The starting design is a 72-residue minibinder whose two helices, joined by a loop, lie against the UPF0122 protein H9741_08120 from Bacillota. All structures and binding effects described here are model predictions, and experiments might show otherwise.

Target sequence: MKDLSYLRLFDTYGGLLTEHQRELCELYYMYDLSLTEIAEQKGISKQSVSDTLAKSRALLDEYEEKLHIVQPSVRTEKALQMLDEFSAAHPQFSEEIQKIAQVLRDGEEK

Starting design: SSPEEEREELEEILDIVRRMRRMLRRILRREMAEAEEAGNPRIFRRIQRKYNRVERLFERLEKKIERAIAAA

Structure prediction before any mutation:
Amino acid sequence: MKDLSYLRLFDTYGGLLTEHQRELCELYYMYDLSLTEIAEQKGISKQSVSDTLAKSRALLDEYEEKLHIVQPSVRTEKALQMLDEFSAAHPQFSEEIQKIAQVLRDGEEK
Amino acid sequence: SSPEEEREELEEILDIVRRMRRMLRRILRREMAEAEEAGNPRIFRRIQRKYNRVERLFERLEKKIERAIAAA
């Protein structure tokens, strides 16, 4: 099972990775492909995929150690819970509240 | 419920929304300050854009509630 913490780190810091690193991380963490499936799709060895992901994880760890941006997600999670509770209690405003929650989740507003 | 009760409920809702807005403003300002201290202007600007979008959405929500209060 894929580590959810690296999904969060990639969502935050992915723009700082190389294009190749970002592409493989996207397939692995966002699209949930196996190492074998990624290797087949990109035309590279399974070991090359594994090595690239390992390097990417090390960079993501280094960025978080220096910047601590994902750690604020604990504060944001409490805020998201409050928005969800409000949305459930007041359905007439739920659309507006869910737009705010989406922005907080680092999703783009639609 | 009576029009007076509906208006009072909406005013309580508006107060809750304003408190949530203040809490989120503090959270995002703290995240921007931490990004600035870390010397990462790209991450700072990303959080700043998120802050501005959240503020605009709250402003629209508060106006919607204020109009509902006025109509009650």

The binder's first helix runs along the target's R75 to F93, with M20 against the target's M82, L83 and F86. Its second helix covers the target's F93 to L104, mostly through nonpolar contacts, and binder K64 forms a salt bridge with target E96.

Step 1 combines L24S, R53K and I65M, and ranks worse than the start. The small, polar serine gives up leucine's packing on the target's A79 and L83 and only grazes L104, a plausible cost. Binder K53 keeps target V103 but loses E109, while M65 still meets target F93.

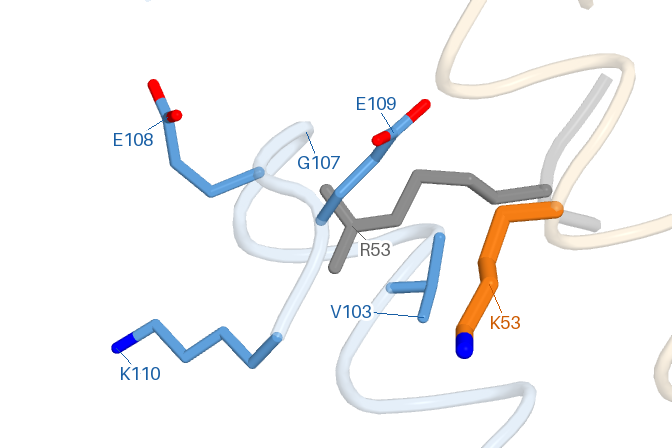
R53K near target V103 and E109, with the old side chain gray, the new one orange and target residues blue. In every panel, a dashed line is a polar contact in that particular model; the description keeps to bonds found in a majority of the models.

With R46Q, K50W and K64G, step 2 ranks far worse. No reliable pose emerges, so any explanation is inference: tryptophan may crowd the target's V103 and L104, where lysine lay, and glycine cannot form the salt bridge to target E96.

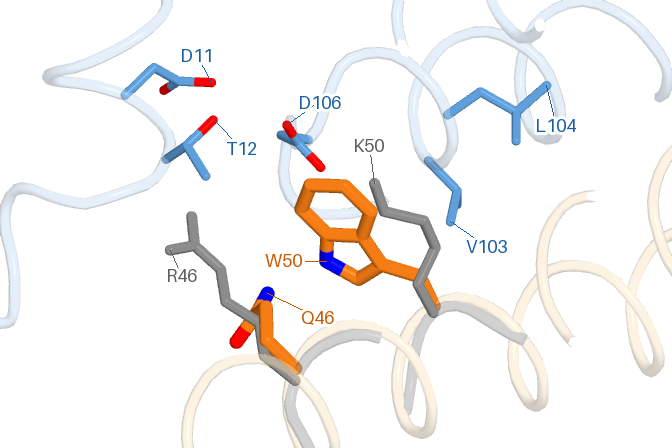
K50W and R46Q near target T12, V103 and L104, overlaid on the earlier pose.

Step 3 brings I27F, L28Y and L57N, and predicted affinity falls sharply. The binder cannot be placed with confidence. The new aromatic rings may fit poorly near the target's R75 and L104, and asparagine is a weak helix former.

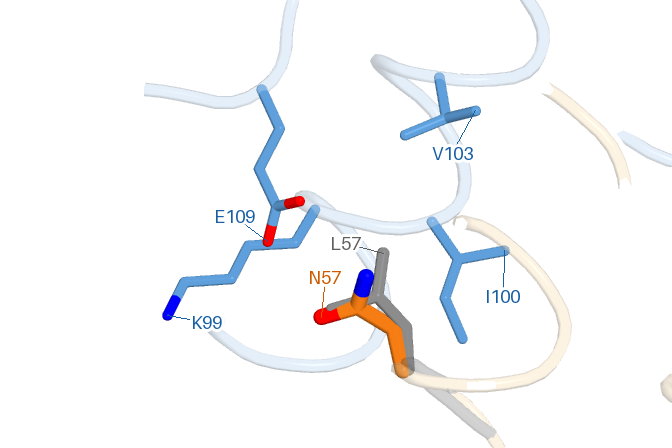
L57N near target K99 and I100, overlaid on the earlier pose.

E31N, N40D, L57A and F58Y rank worse in step 4. Shortening binder residue 31 removes its hydrogen bond to target T76, and A57 no longer reaches target K99. Binder Y58 stays on target I100, and the loop's D40 finds target L16, evidently without making up the difference.

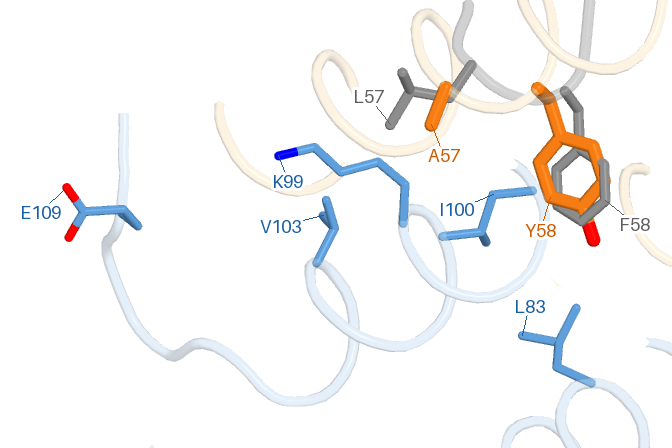
L57A and F58Y near target L83, K99 and I100.

Predicted affinity also falls in step 5, with I16W, V17M, I27D and V54E. The pose shifts: binder W16 moves from target F86 to A79 and M82, and binder M20 loses target L83 and F86. Although D27 pairs with target R75, E54 puts a charge against the target's nonpolar V103 and L104, which is probably unfavorable.

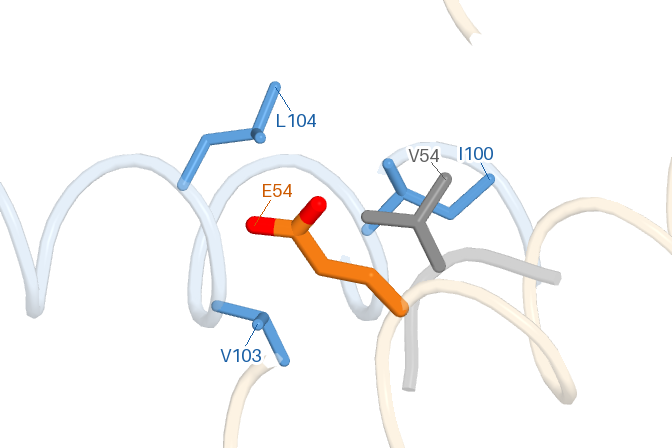
V54E near target I100, V103 and L104.

Step 6 introduces L24V, A38L, N40F and A68M and ranks better, so all four are carried forward. Valine keeps target L104, though not A79 or L83. The other changes add nonpolar contacts at both ends of the interface: L38 on target L67, F40 on target Y13 and L16, and M68 on target F93. Binder K50 also gains a hydrogen bond to the backbone of target L104. The wider coverage may explain the gain, though no change is tested alone.

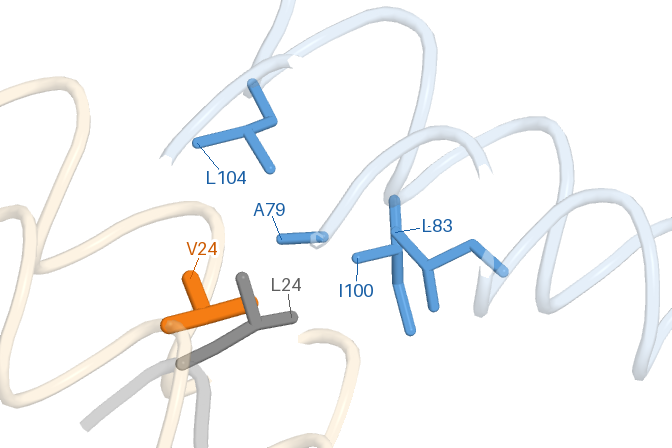
L24V near target A79, L83 and L104.

In step 7, M23Y, I27E and L28M leave the ranking about level and are not kept. Tyrosine adds target K78 to methionine's contacts with A79 and M82, and E27 hydrogen-bonds to target S73. Binder M28 loses target L104, so gains and losses may cancel.

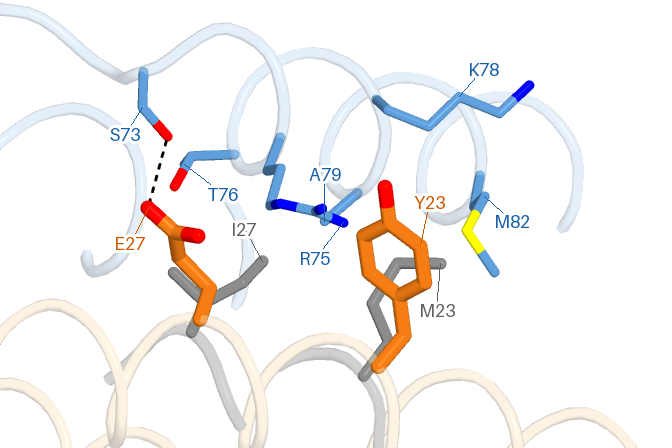
M23Y and I27E near target S73, R75, K78 and M82.

Step 8, with M20Q, R30K, L38Q and F58K, ranks worse than the best design so far. Glutamine only brushes the target's M82, L83 and F86, where methionine packed, and Q38 lets go of target L67. Lysine at 58 brings a charge to target I100. These polar replacements appear ill suited to nonpolar surfaces.

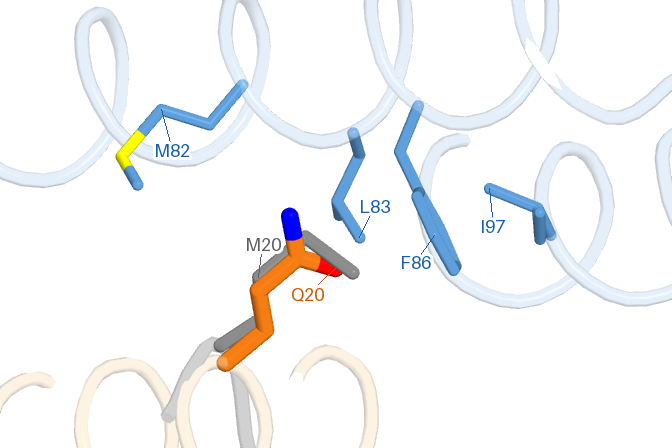
M20Q near target M82, L83 and F86.

I27Y, E31I and R46Q lower predicted affinity in step 9. Tyrosine gains a hydrogen bond to target T76, but Q46 loses target I69 and I31 scarcely meets target L67. The unchanged binder K50 also loses its hold on target L104, which may contribute.

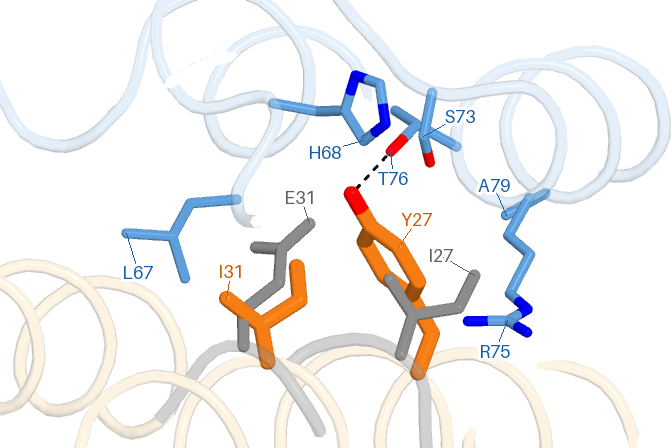
I27Y and E31I near target L67, R75 and T76.

Step 10 applies E31L, L38Q, K64M and I65H and ranks far worse, with no dependable pose. Polar residues replace those packing on the target's L67 and F93, and methionine cannot pair with target E96. Which change matters most is unresolved.

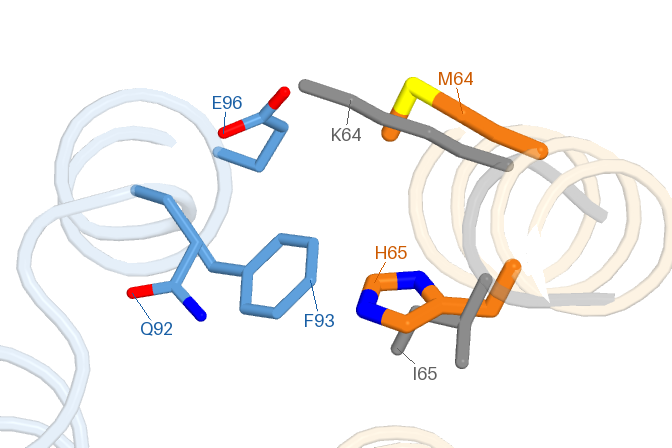
K64M and I65H near target F93 and E96, overlaid on the earlier pose.

With E31W, F40H and F58E in step 11, predicted affinity falls steeply. Tryptophan reaches target L104 while binder K50 loses it, suggesting competition for space. Histidine keeps target L16 but loses Y13, and E58 sets a carboxylate against the target's nonpolar I100.

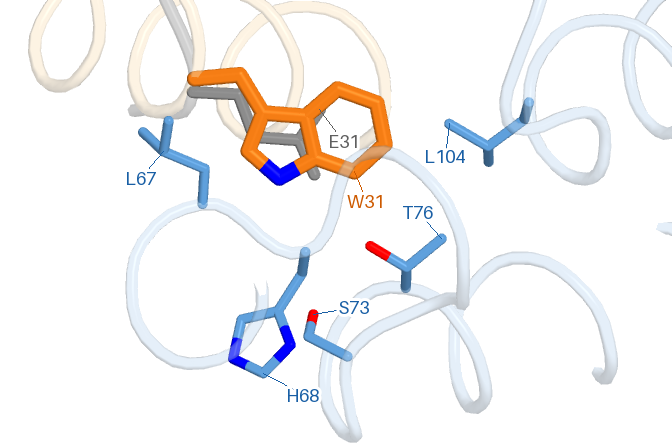
E31W near target L67, T76 and L104.

V24A, A35K and F58L rank far worse in step 12. Alanine no longer reaches target L104, K35 rests on target L67, and L58 still meets target I100. Binder M20 and L61 lose target M82 and I97, respectively. Smaller side chains at 24 and 58 may loosen the central packing, and new salt bridges to target R75 do not compensate.

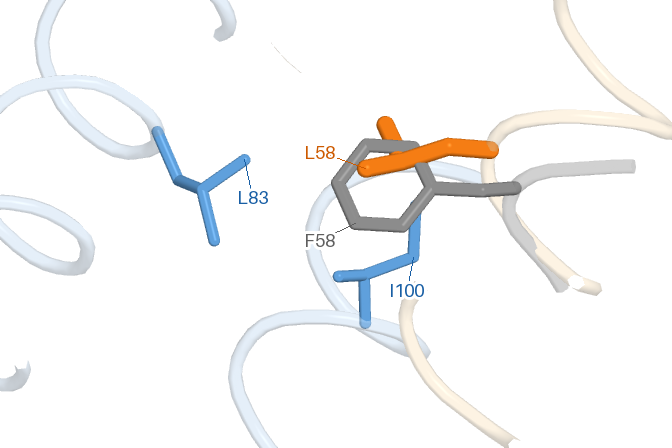
F58L near target L83 and I100.

Predicted affinity rises in step 13 with E31Q, I47L and L57Q, which all join the best design so far. Glutamate at 31 made only glancing contacts, whereas glutamine hydrogen-bonds to the backbone of the target's L67 and H68. Its amide can donate hydrogen bonds as a carboxylate cannot, a plausible source of the gain, though not an isolated one. Binder L47 stays on target I69, and Q57 keeps target I100 while losing K99.

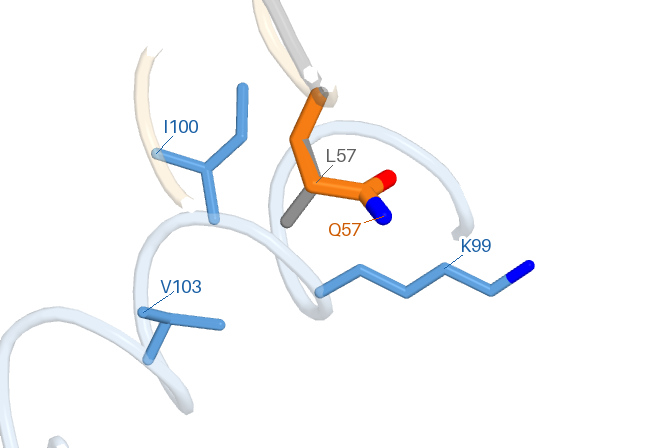
L57Q near target K99, I100 and V103.

Step 14 tries V24A, E34Q, A35L and L61V, and ranks far worse. Valine at 61 loses target F93, and the binder's I43 and L47 leave target I69. These losses may outweigh the hydrogen bond from Q34 to the backbone of target K66 and the packing of L35 on target L67. Here A24 still touches target L104.

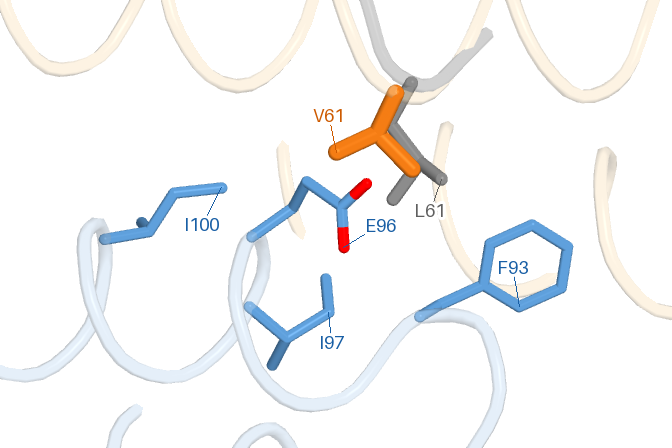
L61V near target F93, E96 and I97.

R46K, Q57E and K64L make little difference to predicted affinity in step 15 and are set aside. Binder residue 46 stays marginal, and E57 reaches target K99. Leucine keeps target F93 but gives up the salt bridge to E96, so that bridge seems dispensable in this combination.

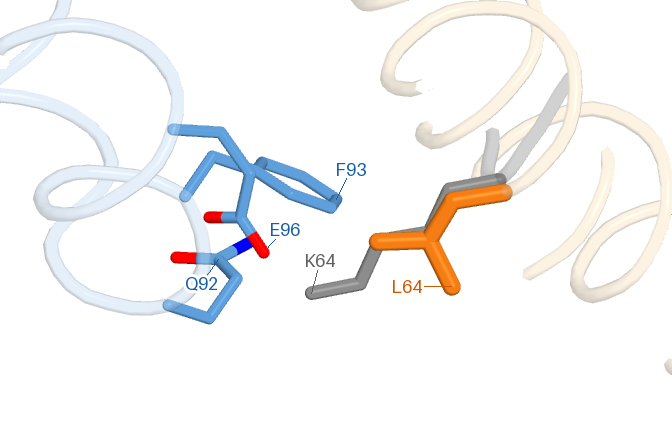
K64L near target Q92, F93 and E96.

Step 16, with I16G, R30G, L47V and Q57L, also ranks about the same and is not adopted. Binder G16 and V47 make only faint contact with the target's F86 and I69, respectively. Removing the arginine's like charge near target R75 and regaining target K99 through L57 may offset this.

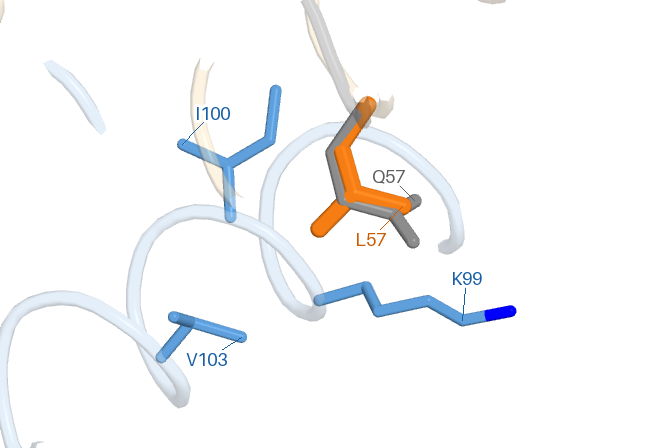
Q57L near target K99, I100 and V103.

In step 17, M20L, I27V, K50A and Q57L rank far worse. Leucine at 20 keeps methionine's partners, V27 adds target T76, and L57 adds target K99. Alanine at 50 loses lysine's packing on the target's V103, L104 and G107, along with the backbone hydrogen bond. That is the likeliest cause, though an altered fit at 20 cannot be excluded.

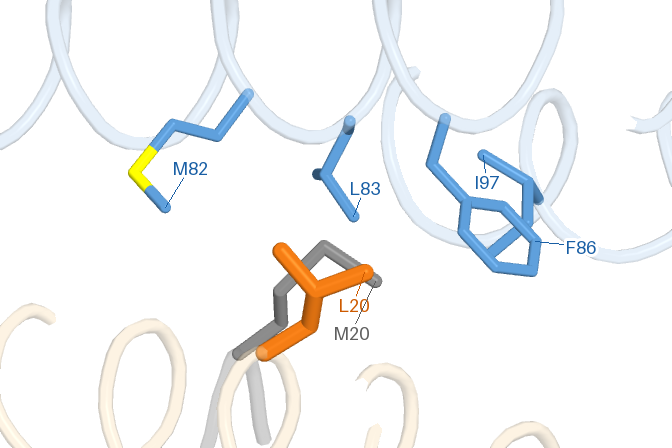
M20L near target M82, L83 and F86.

R30D, Q57L and K64R leave predicted affinity essentially unchanged in step 18 and are not retained. Aspartate turns a like-charge approach to target R75 into a salt bridge, L57 reaches target K99, and R64 adds a hydrogen bond to the backbone of target Q92. These contacts do not explain the flat result.

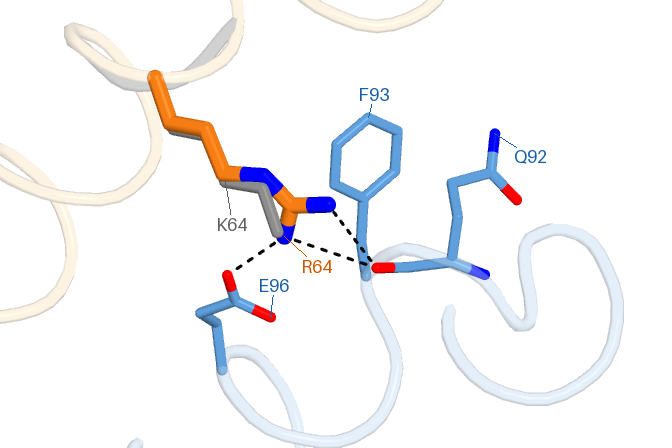
K64R near target Q92, F93 and E96.

The best design overall comes from step 13 and carries L24V, E31Q, A38L, N40F, I47L, L57Q and A68M. It ranks far better than the start, and its interface is predicted with confidence.

Final design: SSPEEEREELEEILDIVRRMRRMVRRILRRQMAEAEELGFPRIFRRLQRKYNRVERQFERLEKKIERMIAAA

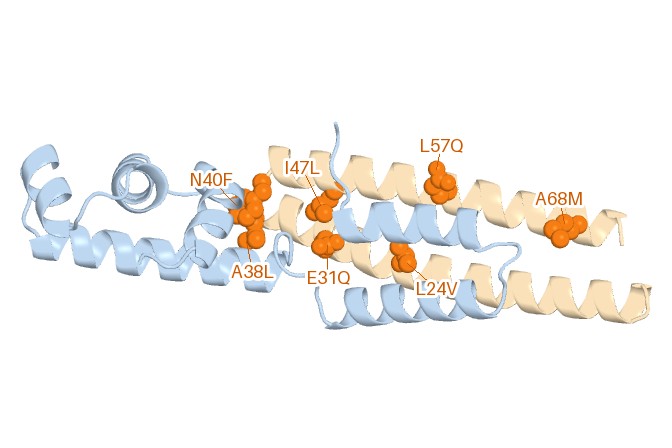
The final complex, with the target pale blue, the binder pale orange and side chains that differ from the start as orange spheres.

For this target, the predictions favor a long nonpolar interface. Binder I13, V17 and M20 cover the target's F86 region, V24 meets target L104, and V54 and F58 meet the target's V103 and I100. Binder L61, I65 and M68 gather on target F93, while L38, F40, I43 and L47 extend the other end toward the target's L16 and K66 to I69. Among polar residues, the predictions favor glutamine at binder position 31 and lysine at 50, both bonding to the target's backbone. Binder positions 30, 57 and 64 accept varied side chains in some combinations, and added salt bridges to target R75 bring no evident benefit.

Because changes always come in groups, the cautions are inferences. The predictions argue against polar or charged residues at binder positions 20, 38 and 54, alanine or serine at 24, nonpolar residues at 31, shortening L61, and replacing K50 or F58.